# Side chains at the interface: a minibinder for UPF0145 protein AN964_25015

The binder covers a stretch of β-sheet on UPF0145 protein AN964_25015, along with one side of a neighbouring helix. Much of this surface is hydrophobic, with charged and polar side chains around it. The 77-residue minibinder lays its first and third helices against it.

Target sequence: MIVVTTENISGYKIVEVKGPVFGLIVRSRGLGGDIAAGLKSLVGGEIKQYTAMLEDSRKEALDRMIINANQMGANAIIMMRFDSGEIGKNMSEIVAYGTAVVVEQLQ

Starting binder sequence: SERRYAVAMDLANLVDGGFDLMQPEVYPGLSEAERKRRLAAIAKRLDEIIAEHRDSLSPRLIQAFEFQARMARKHEQ

Predicted structure:
Amino acid sequence: MIVVTTENISGYKIVEVKGPVFGLIVRSRGLGGDIAAGLKSLVGGEIKQYTAMLEDSRKEALDRMIINANQMGANAIIMMRFDSGEIGKNMSEIVAYGTAVVVEQLQ
Amino acid sequence: SERRYAVAMDLANLVDGGFDLMQPEVYPGLSEAERKRRLAAIAKRLDEIIAEHRDSLSPRLIQAFEFQARMARKHEQ
Repeated sequence: MIVVTTENISGYKIVEVKGPVFGLIVRSRGLGGDIAAGLKSLVGGEIKQYTAMLEDSRKEALDRMIINANQMGANAIIMMRFDSGEIGKNMSEIVAYGTAVVVEQLQ
Repeated sequence: SERRYAVAMDLANLVDGGFDLMQPEVYPGLSEAERKRRLAAIAKRLDEIIAEHRDSLSPRLIQAFEFQARMARKHEQ
């Protein structure tokens, strides 16, 4: 799966547009939800764990989008972006989105 | 505030459960009929939450939830 933030992929042409595609992650804010209860009890490592959890959520959103694009019959995603959604102050919603397409290598 | 948190936890569970159920290999012992039934229920619940909370959800998030419901419904066919 080729993923780009640009409209075009150098060396490829778009032969079919499958449509918009999303990867969605919803997590509790509470300092990463799953880790929040232990934050006060940890020393030195807690900030790195919280940062790694946030980075993992963006990667997971991207990975979910790639899987969804594959199920749509696409081999590439163009104009890829991340966005944050909010339901309330206590939530981190991460959306990866783009346009799922079929590309062919230029000869 | 607590109402919004409860909705967010429901959405988190629906999003994760729906995505996992669309991967047949995640639950190899689950019958295809039961998997499709659960996916249909998830899609219906997502539509209900979107309708109830449309004014408090961002347009991008609404699009993402609508997309997830559409993907879940494709597995009914």

Every structure and binding outcome here is computed, not measured. Each trial alters the current lead, the best design so far, and is compared with it.

## Trial 1: Arg60→Lys + Ala64→Ser

Problem: On binder helix 3, Arg60 forms a salt bridge with target Asp83 and a hydrogen bond to Tyr97. Binder Ala64 sits against target Phe22, Leu24 and Val95. What do two conservative changes do?

Solution: The variant is far less likely to bind, by the model, and has no reliable placement on the target. Lysine may fail to reach both of arginine's partners, and serine's hydroxyl may suit the greasy patch poorly, but their effects cannot be separated.

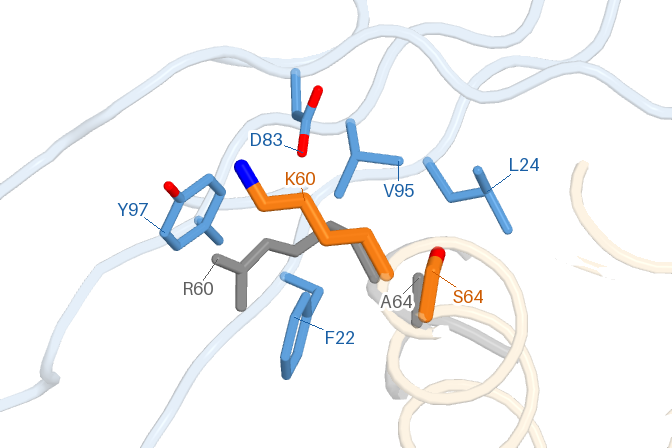
Arg60→Lys + Ala64→Ser laid onto the earlier pose, with old side chains gray, new ones orange, and target Phe22, Leu24, Asp83, Val95 and Tyr97 blue. Only one of the repeated predictions is pictured each time, with dashes for its possible hydrogen bonds; the text goes by what most predictions agree on, which may be fewer bonds.

## Trial 2: Gln63→Phe

Problem: Gln63, on binder helix 3, rests against target Phe22. How does an aromatic neighbour for that ring fare?

Solution: The model rates binding less likely and settles on no clear arrangement. A rigid ring may not fit where flexible glutamine does.

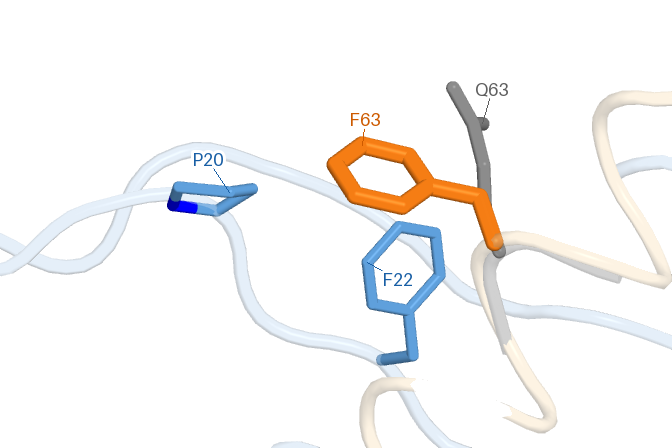
Gln63→Phe beside target Pro20 and Phe22.

## Trial 3: Arg4→Leu

Problem: Arg4, on binder helix 1, has no consistent target contact in the starting design. What happens with leucine there?

Solution: Predicted binding becomes far less likely, with no dependable pose. The starting contacts do not explain this.

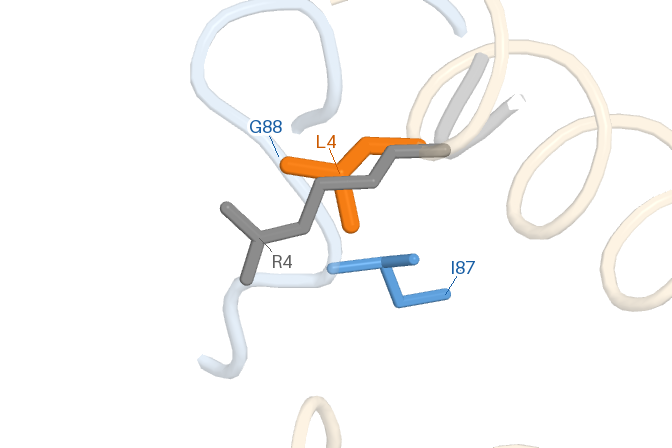
Arg4→Leu laid onto the earlier pose, near target Ile87 and Gly88.

## Trial 4: Phe65→Leu

Problem: Phe65, on binder helix 3, leans on target Leu24. What comes of a smaller hydrophobic side chain?

Solution: By the model, this design is far more likely to bind, and it becomes the current lead. Leu65 still meets target Leu24. Since the partner is unchanged, the gain may come from shape, with leucine letting the helix settle more comfortably on the sheet.

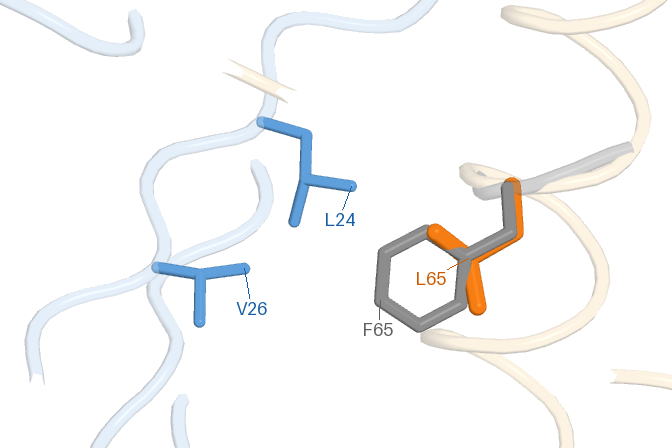
Phe65→Leu with target Leu24 and Val26.

## Trial 5: Ser56→Ile + His75→Asn

Problem: Ser56, on binder helix 2, makes no lasting target contact, and His75, on helix 3, only grazes target Gln71. Does changing them matter?

Solution: The pair makes binding more likely in the model, and both changes join the current lead. Ile56 stays off the target, Asn75 still grazes Gln71, and binder Tyr5 loses its contact with target Asn90. These contacts do not account for the gain, and neither change can be credited alone.

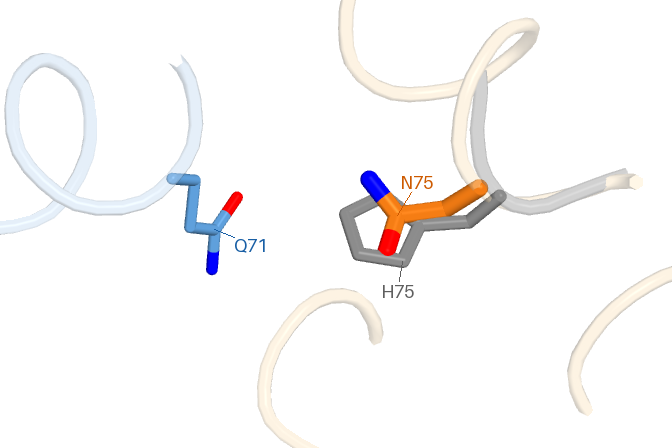
His75→Asn next to target Gln71.

## Trial 6: Ala64→Ile

Problem: Binder Ala64 faces the hydrophobic cluster of target Phe22, Leu24 and Val95. What does a larger nonpolar group do here?

Solution: It leaves the design far less likely to bind, by the model, which cannot place it with confidence. Alanine's methyl group probably fills the available space, so isoleucine would prop the helix away from the sheet.

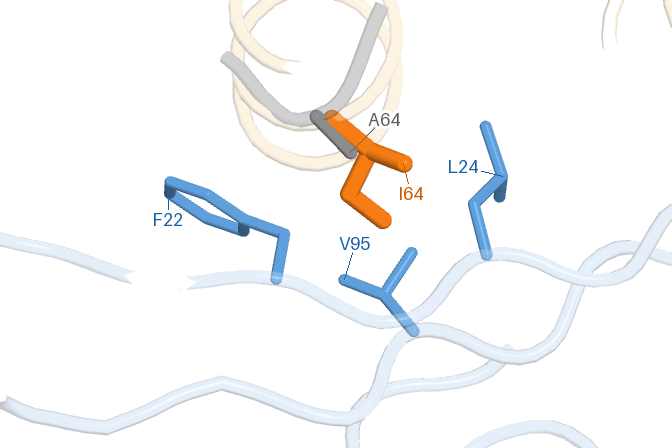
Ala64→Ile laid onto the earlier pose, facing target Phe22, Leu24 and Val95.

## Trial 7: Tyr5→Ile + Asp16→Gln

Problem: On helix 1 of the current lead, Tyr5 touches target Met91, while Asp16 forms salt bridges with target Arg27 and Arg64. How do a branched side chain and a neutral amide compare?

Solution: Binding is computed to be far less likely, and no convincing complex emerges. Losing the negative charge beside two arginines is a plausible cause, though losing the tyrosine ring may contribute.

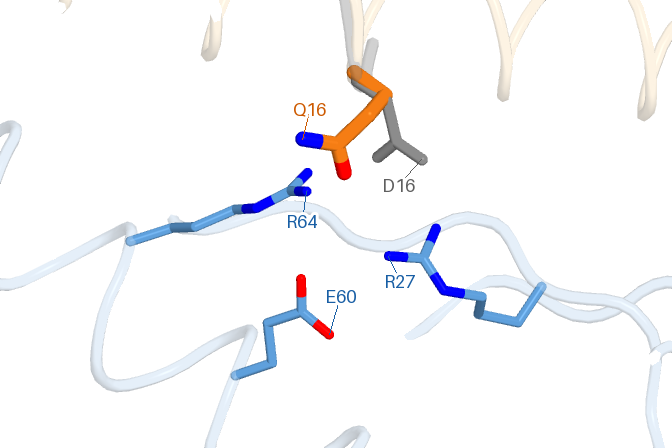
Asp16→Gln laid onto the earlier pose, with target Arg27, Glu60 and Arg64.

## Trial 8: Val15→Ala + Lys74→Gln

Problem: Val15, on binder helix 1, contacts target Leu24, while Lys74, on helix 3, has no regular target partner. What follows from trimming one and neutralising the other?

Solution: The model finds this variant far less likely to bind and leaves its position uncertain. Alanine may leave a gap over target Leu24, but an effect of Lys74→Gln cannot be excluded.

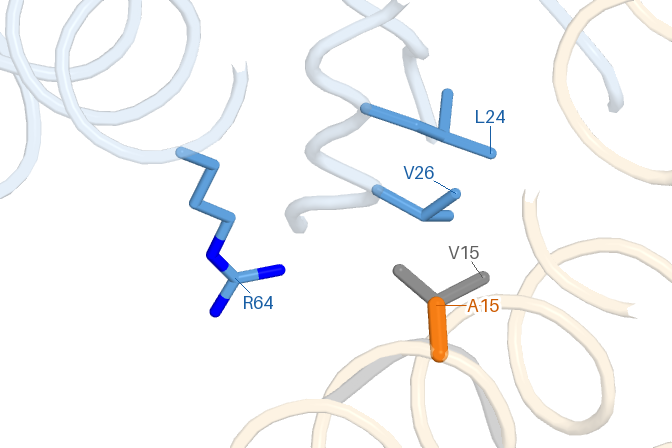
Val15→Ala laid onto the earlier pose, with target Leu24, Val26 and Arg64.

## Trial 9: Asp16→His

Problem: Binder Asp16 pairs with target Arg27 and Arg64. What does histidine, another polar residue, do in its place?

Solution: The design is far less likely to bind, according to the model, and lacks a trustworthy pose. Histidine is bulkier and usually neutral, so it probably cannot replace a carboxylate beside these arginines. This single change shows that the position matters on its own.

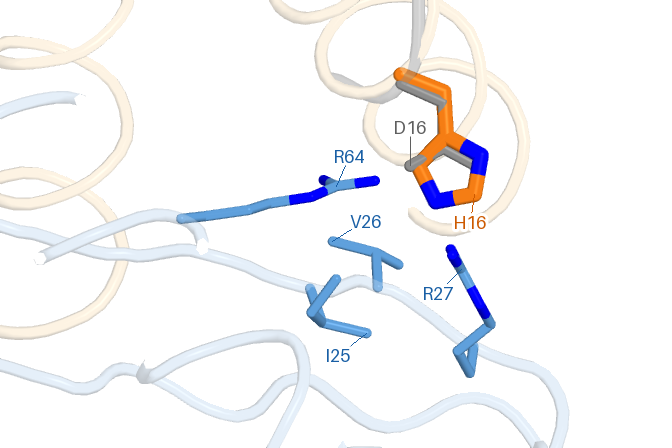
Asp16→His laid onto the earlier pose, with target Ile25, Val26, Arg27 and Arg64.

## Trial 10: Leu11→Ile

Problem: In the current lead, Leu11 on helix 1 only brushes target Val26 and Ile87. Does moving its branch point make a difference?

Solution: The modelled likelihood of binding is about the same, so Leu11 stays. Ile11 makes the same light contacts, which may be why the swap is tolerated. Elsewhere, binder Lys74 gains a hydrogen bond to the backbone of target Gln71, without evident benefit.

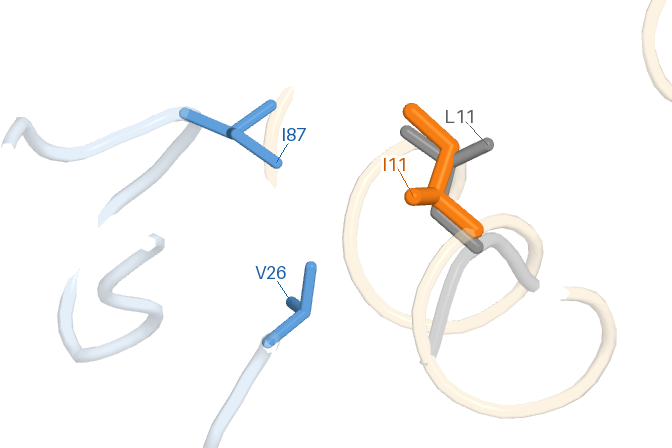
Leu11→Ile near target Val26 and Ile87.

## Trial 11: Ala8→Ile + Ala64→Met

Problem: Ala8, on binder helix 1, lies against target Ile87 and Met91, and binder Ala64 against target Phe22, Leu24 and Val95. What if both grow?

Solution: Binding becomes far less likely by the model, with no well-defined docking. Crowding at binder position 64 would agree with Trial 6, despite methionine's flexibility, but Ile8 could also be too large.

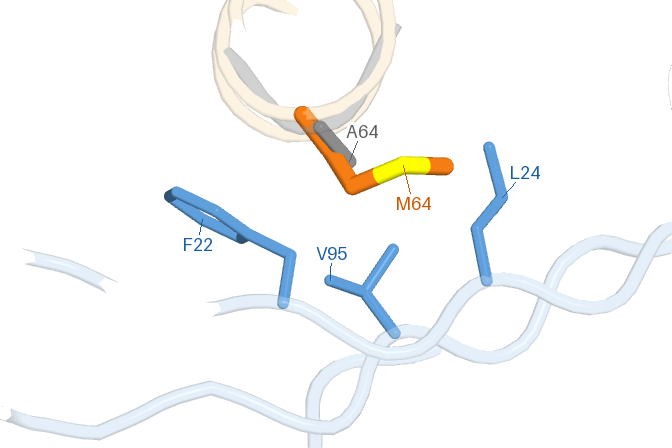
Ala64→Met laid onto the earlier pose, facing target Phe22, Leu24 and Val95.

## Trial 12: Asp16→Asn + Phe67→Val

Problem: Binder Asp16 bridges target Arg27 and Arg64, and Phe67, on binder helix 3, spans target Val21, Phe22, Asn68 and Met72. How do asparagine and valine fare?

Solution: The model judges the variant far less likely to bind. Asn16 makes a hydrogen bond to target Arg64 in place of the salt bridges, and Val67 reaches only target Phe22. Binder Ala64 also loses target Leu24 and Val95, and binder Met71 loses target Met72. Lost charge pairing and looser packing along helix 3 may both contribute.

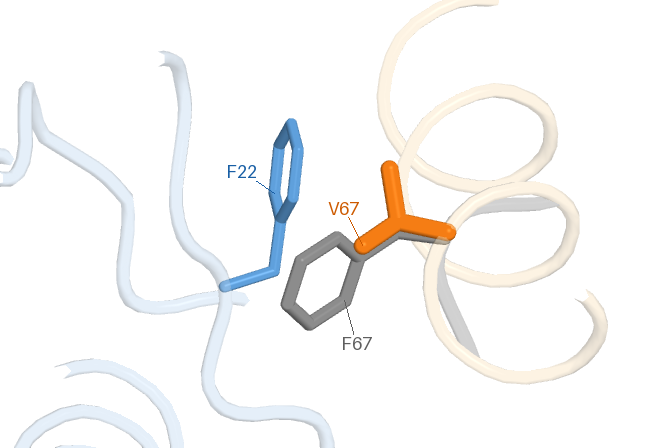
Phe67→Val beside target Phe22, with the old binder laid onto the new pose.

## Trial 13: Gln68→Asn

Problem: Gln68, on binder helix 3, makes only glancing contact with target Leu24. What does shortening it by one carbon do?

Solution: The prediction is that binding is far less likely, and no firm pose appears. So light a contact does not explain the drop. One possibility is that asparagine, a poorer helix former, unsettles helix 3 in the middle of its binding face.

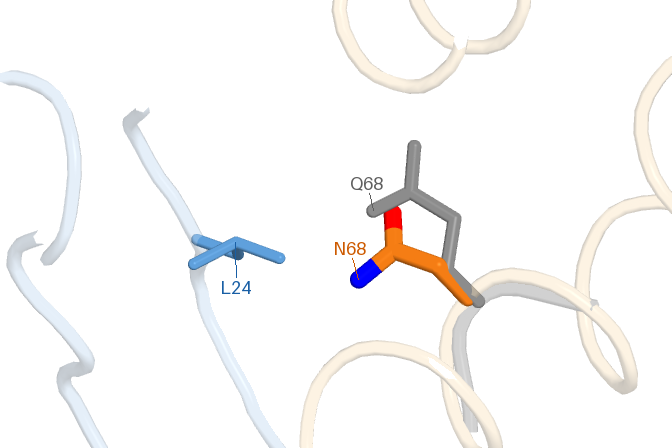
Gln68→Asn laid onto the earlier pose, near target Leu24.

## Trial 14: Phe19→Gly + Arg60→Lys

Problem: Phe19, on binder helix 1, covers Arg64 and Ile67 of the target helix. Binder Arg60 engages target Asp83, Val95 and Tyr97. What happens with glycine and lysine at these positions?

Solution: By the model, the result is far less likely to bind, and its placement is unresolved. Glycine removes the ring and may loosen the helix, while lysine lacks arginine's broad hydrogen-bonding group. As in Trial 1, the share due to Arg60→Lys is unknown.

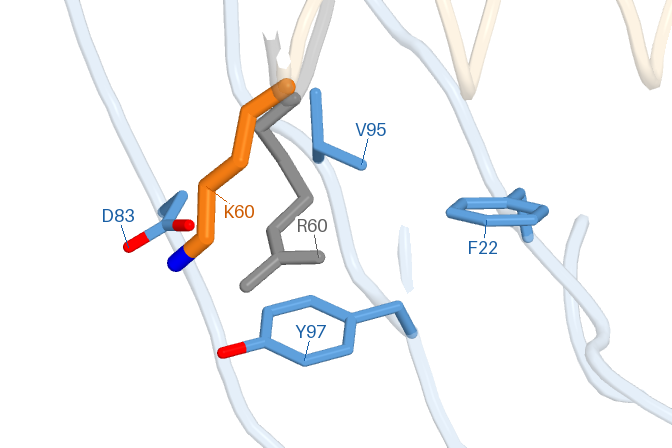
Arg60→Lys laid onto the earlier pose, with target Phe22, Asp83, Val95 and Tyr97.

## Trial 15: Met9→Phe

Problem: Met9, on binder helix 1, nestles against target Met91. How does an aromatic ring compare?

Solution: The two designs are about equally likely to bind in the model, and Met9 stays. Phe9 only skims target Met91, which suggests that close packing here is not essential.

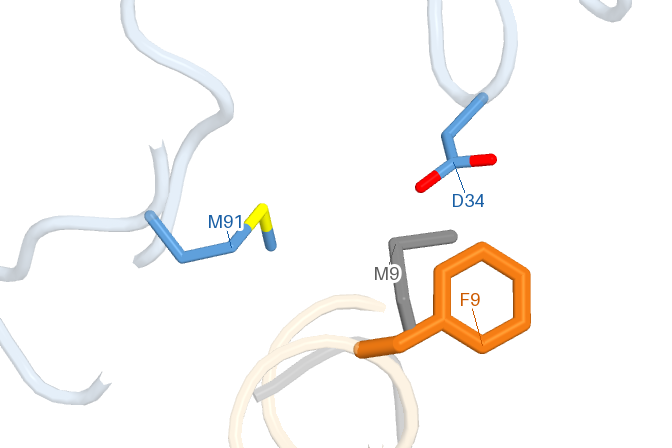
Met9→Phe with target Asp34 and Met91.

## Trial 16: Ala12→Lys

Problem: Ala12, on binder helix 1, sits on target Val26. What does a long, positively charged side chain do there?

Solution: The design is more likely to bind, by the model, and becomes the current lead. Lys12 keeps the contact with target Val26 but brings its charge near the similarly charged target Arg27. Its hydrocarbon stem may pack well enough to outweigh the repulsion, though the contacts alone do not establish this.

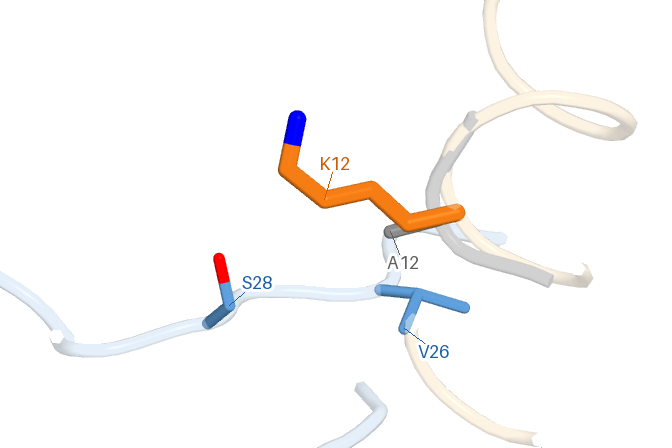
Ala12→Lys with target Val26 and Ser28.

## The top-ranked design: Ala12→Lys + Ser56→Ile + Phe65→Leu + His75→Asn

The best design carries the changes from Trials 4, 5 and 16. By the model it is far more likely to bind than the start, and its interface is predicted with confidence.

Final binder sequence: SERRYAVAMDLKNLVDGGFDLMQPEVYPGLSEAERKRRLAAIAKRLDEIIAEHRDILSPRLIQALEFQARMARKNEQ

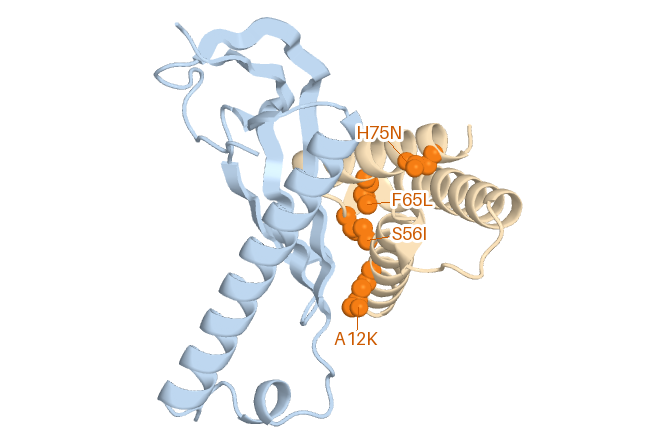
The whole final complex, with the target pale blue, the binder pale orange and side chains that differ from the start as orange spheres.

## What this target wants from a binder

Over the target's Phe22, Leu24 and Val95, the predictions favor nonpolar side chains of modest size: alanine at binder position 64 and leucine rather than phenylalanine at 65. Binder Val15, Phe19 and Phe67 extend the packing and look worth keeping, as does Ala8, although each is changed only alongside another residue. Binder Leu61 and Met71 also line the interface but are untested.

Around that core, the predictions favor charge pairing. Binder Asp16, which bridges to target Arg64 in the final design, has the clearest support. Binder Arg60, which meets target Asp83 and Tyr97, is supported only by paired changes. Lysine is preferred to alanine at binder position 12, and Ile56 with Asn75 is favored as a pair. Positions 9 and 11 tolerate the hydrophobic swaps tried.

The predictions argue against bulk at binder position 64, neutral residues at 16, phenylalanine at 63 and asparagine at 68. They also favor keeping binder Arg4, which seems idle at the start but in the final design lies against target Ile87 and Gly88 and hydrogen-bonds to the Ile87 backbone.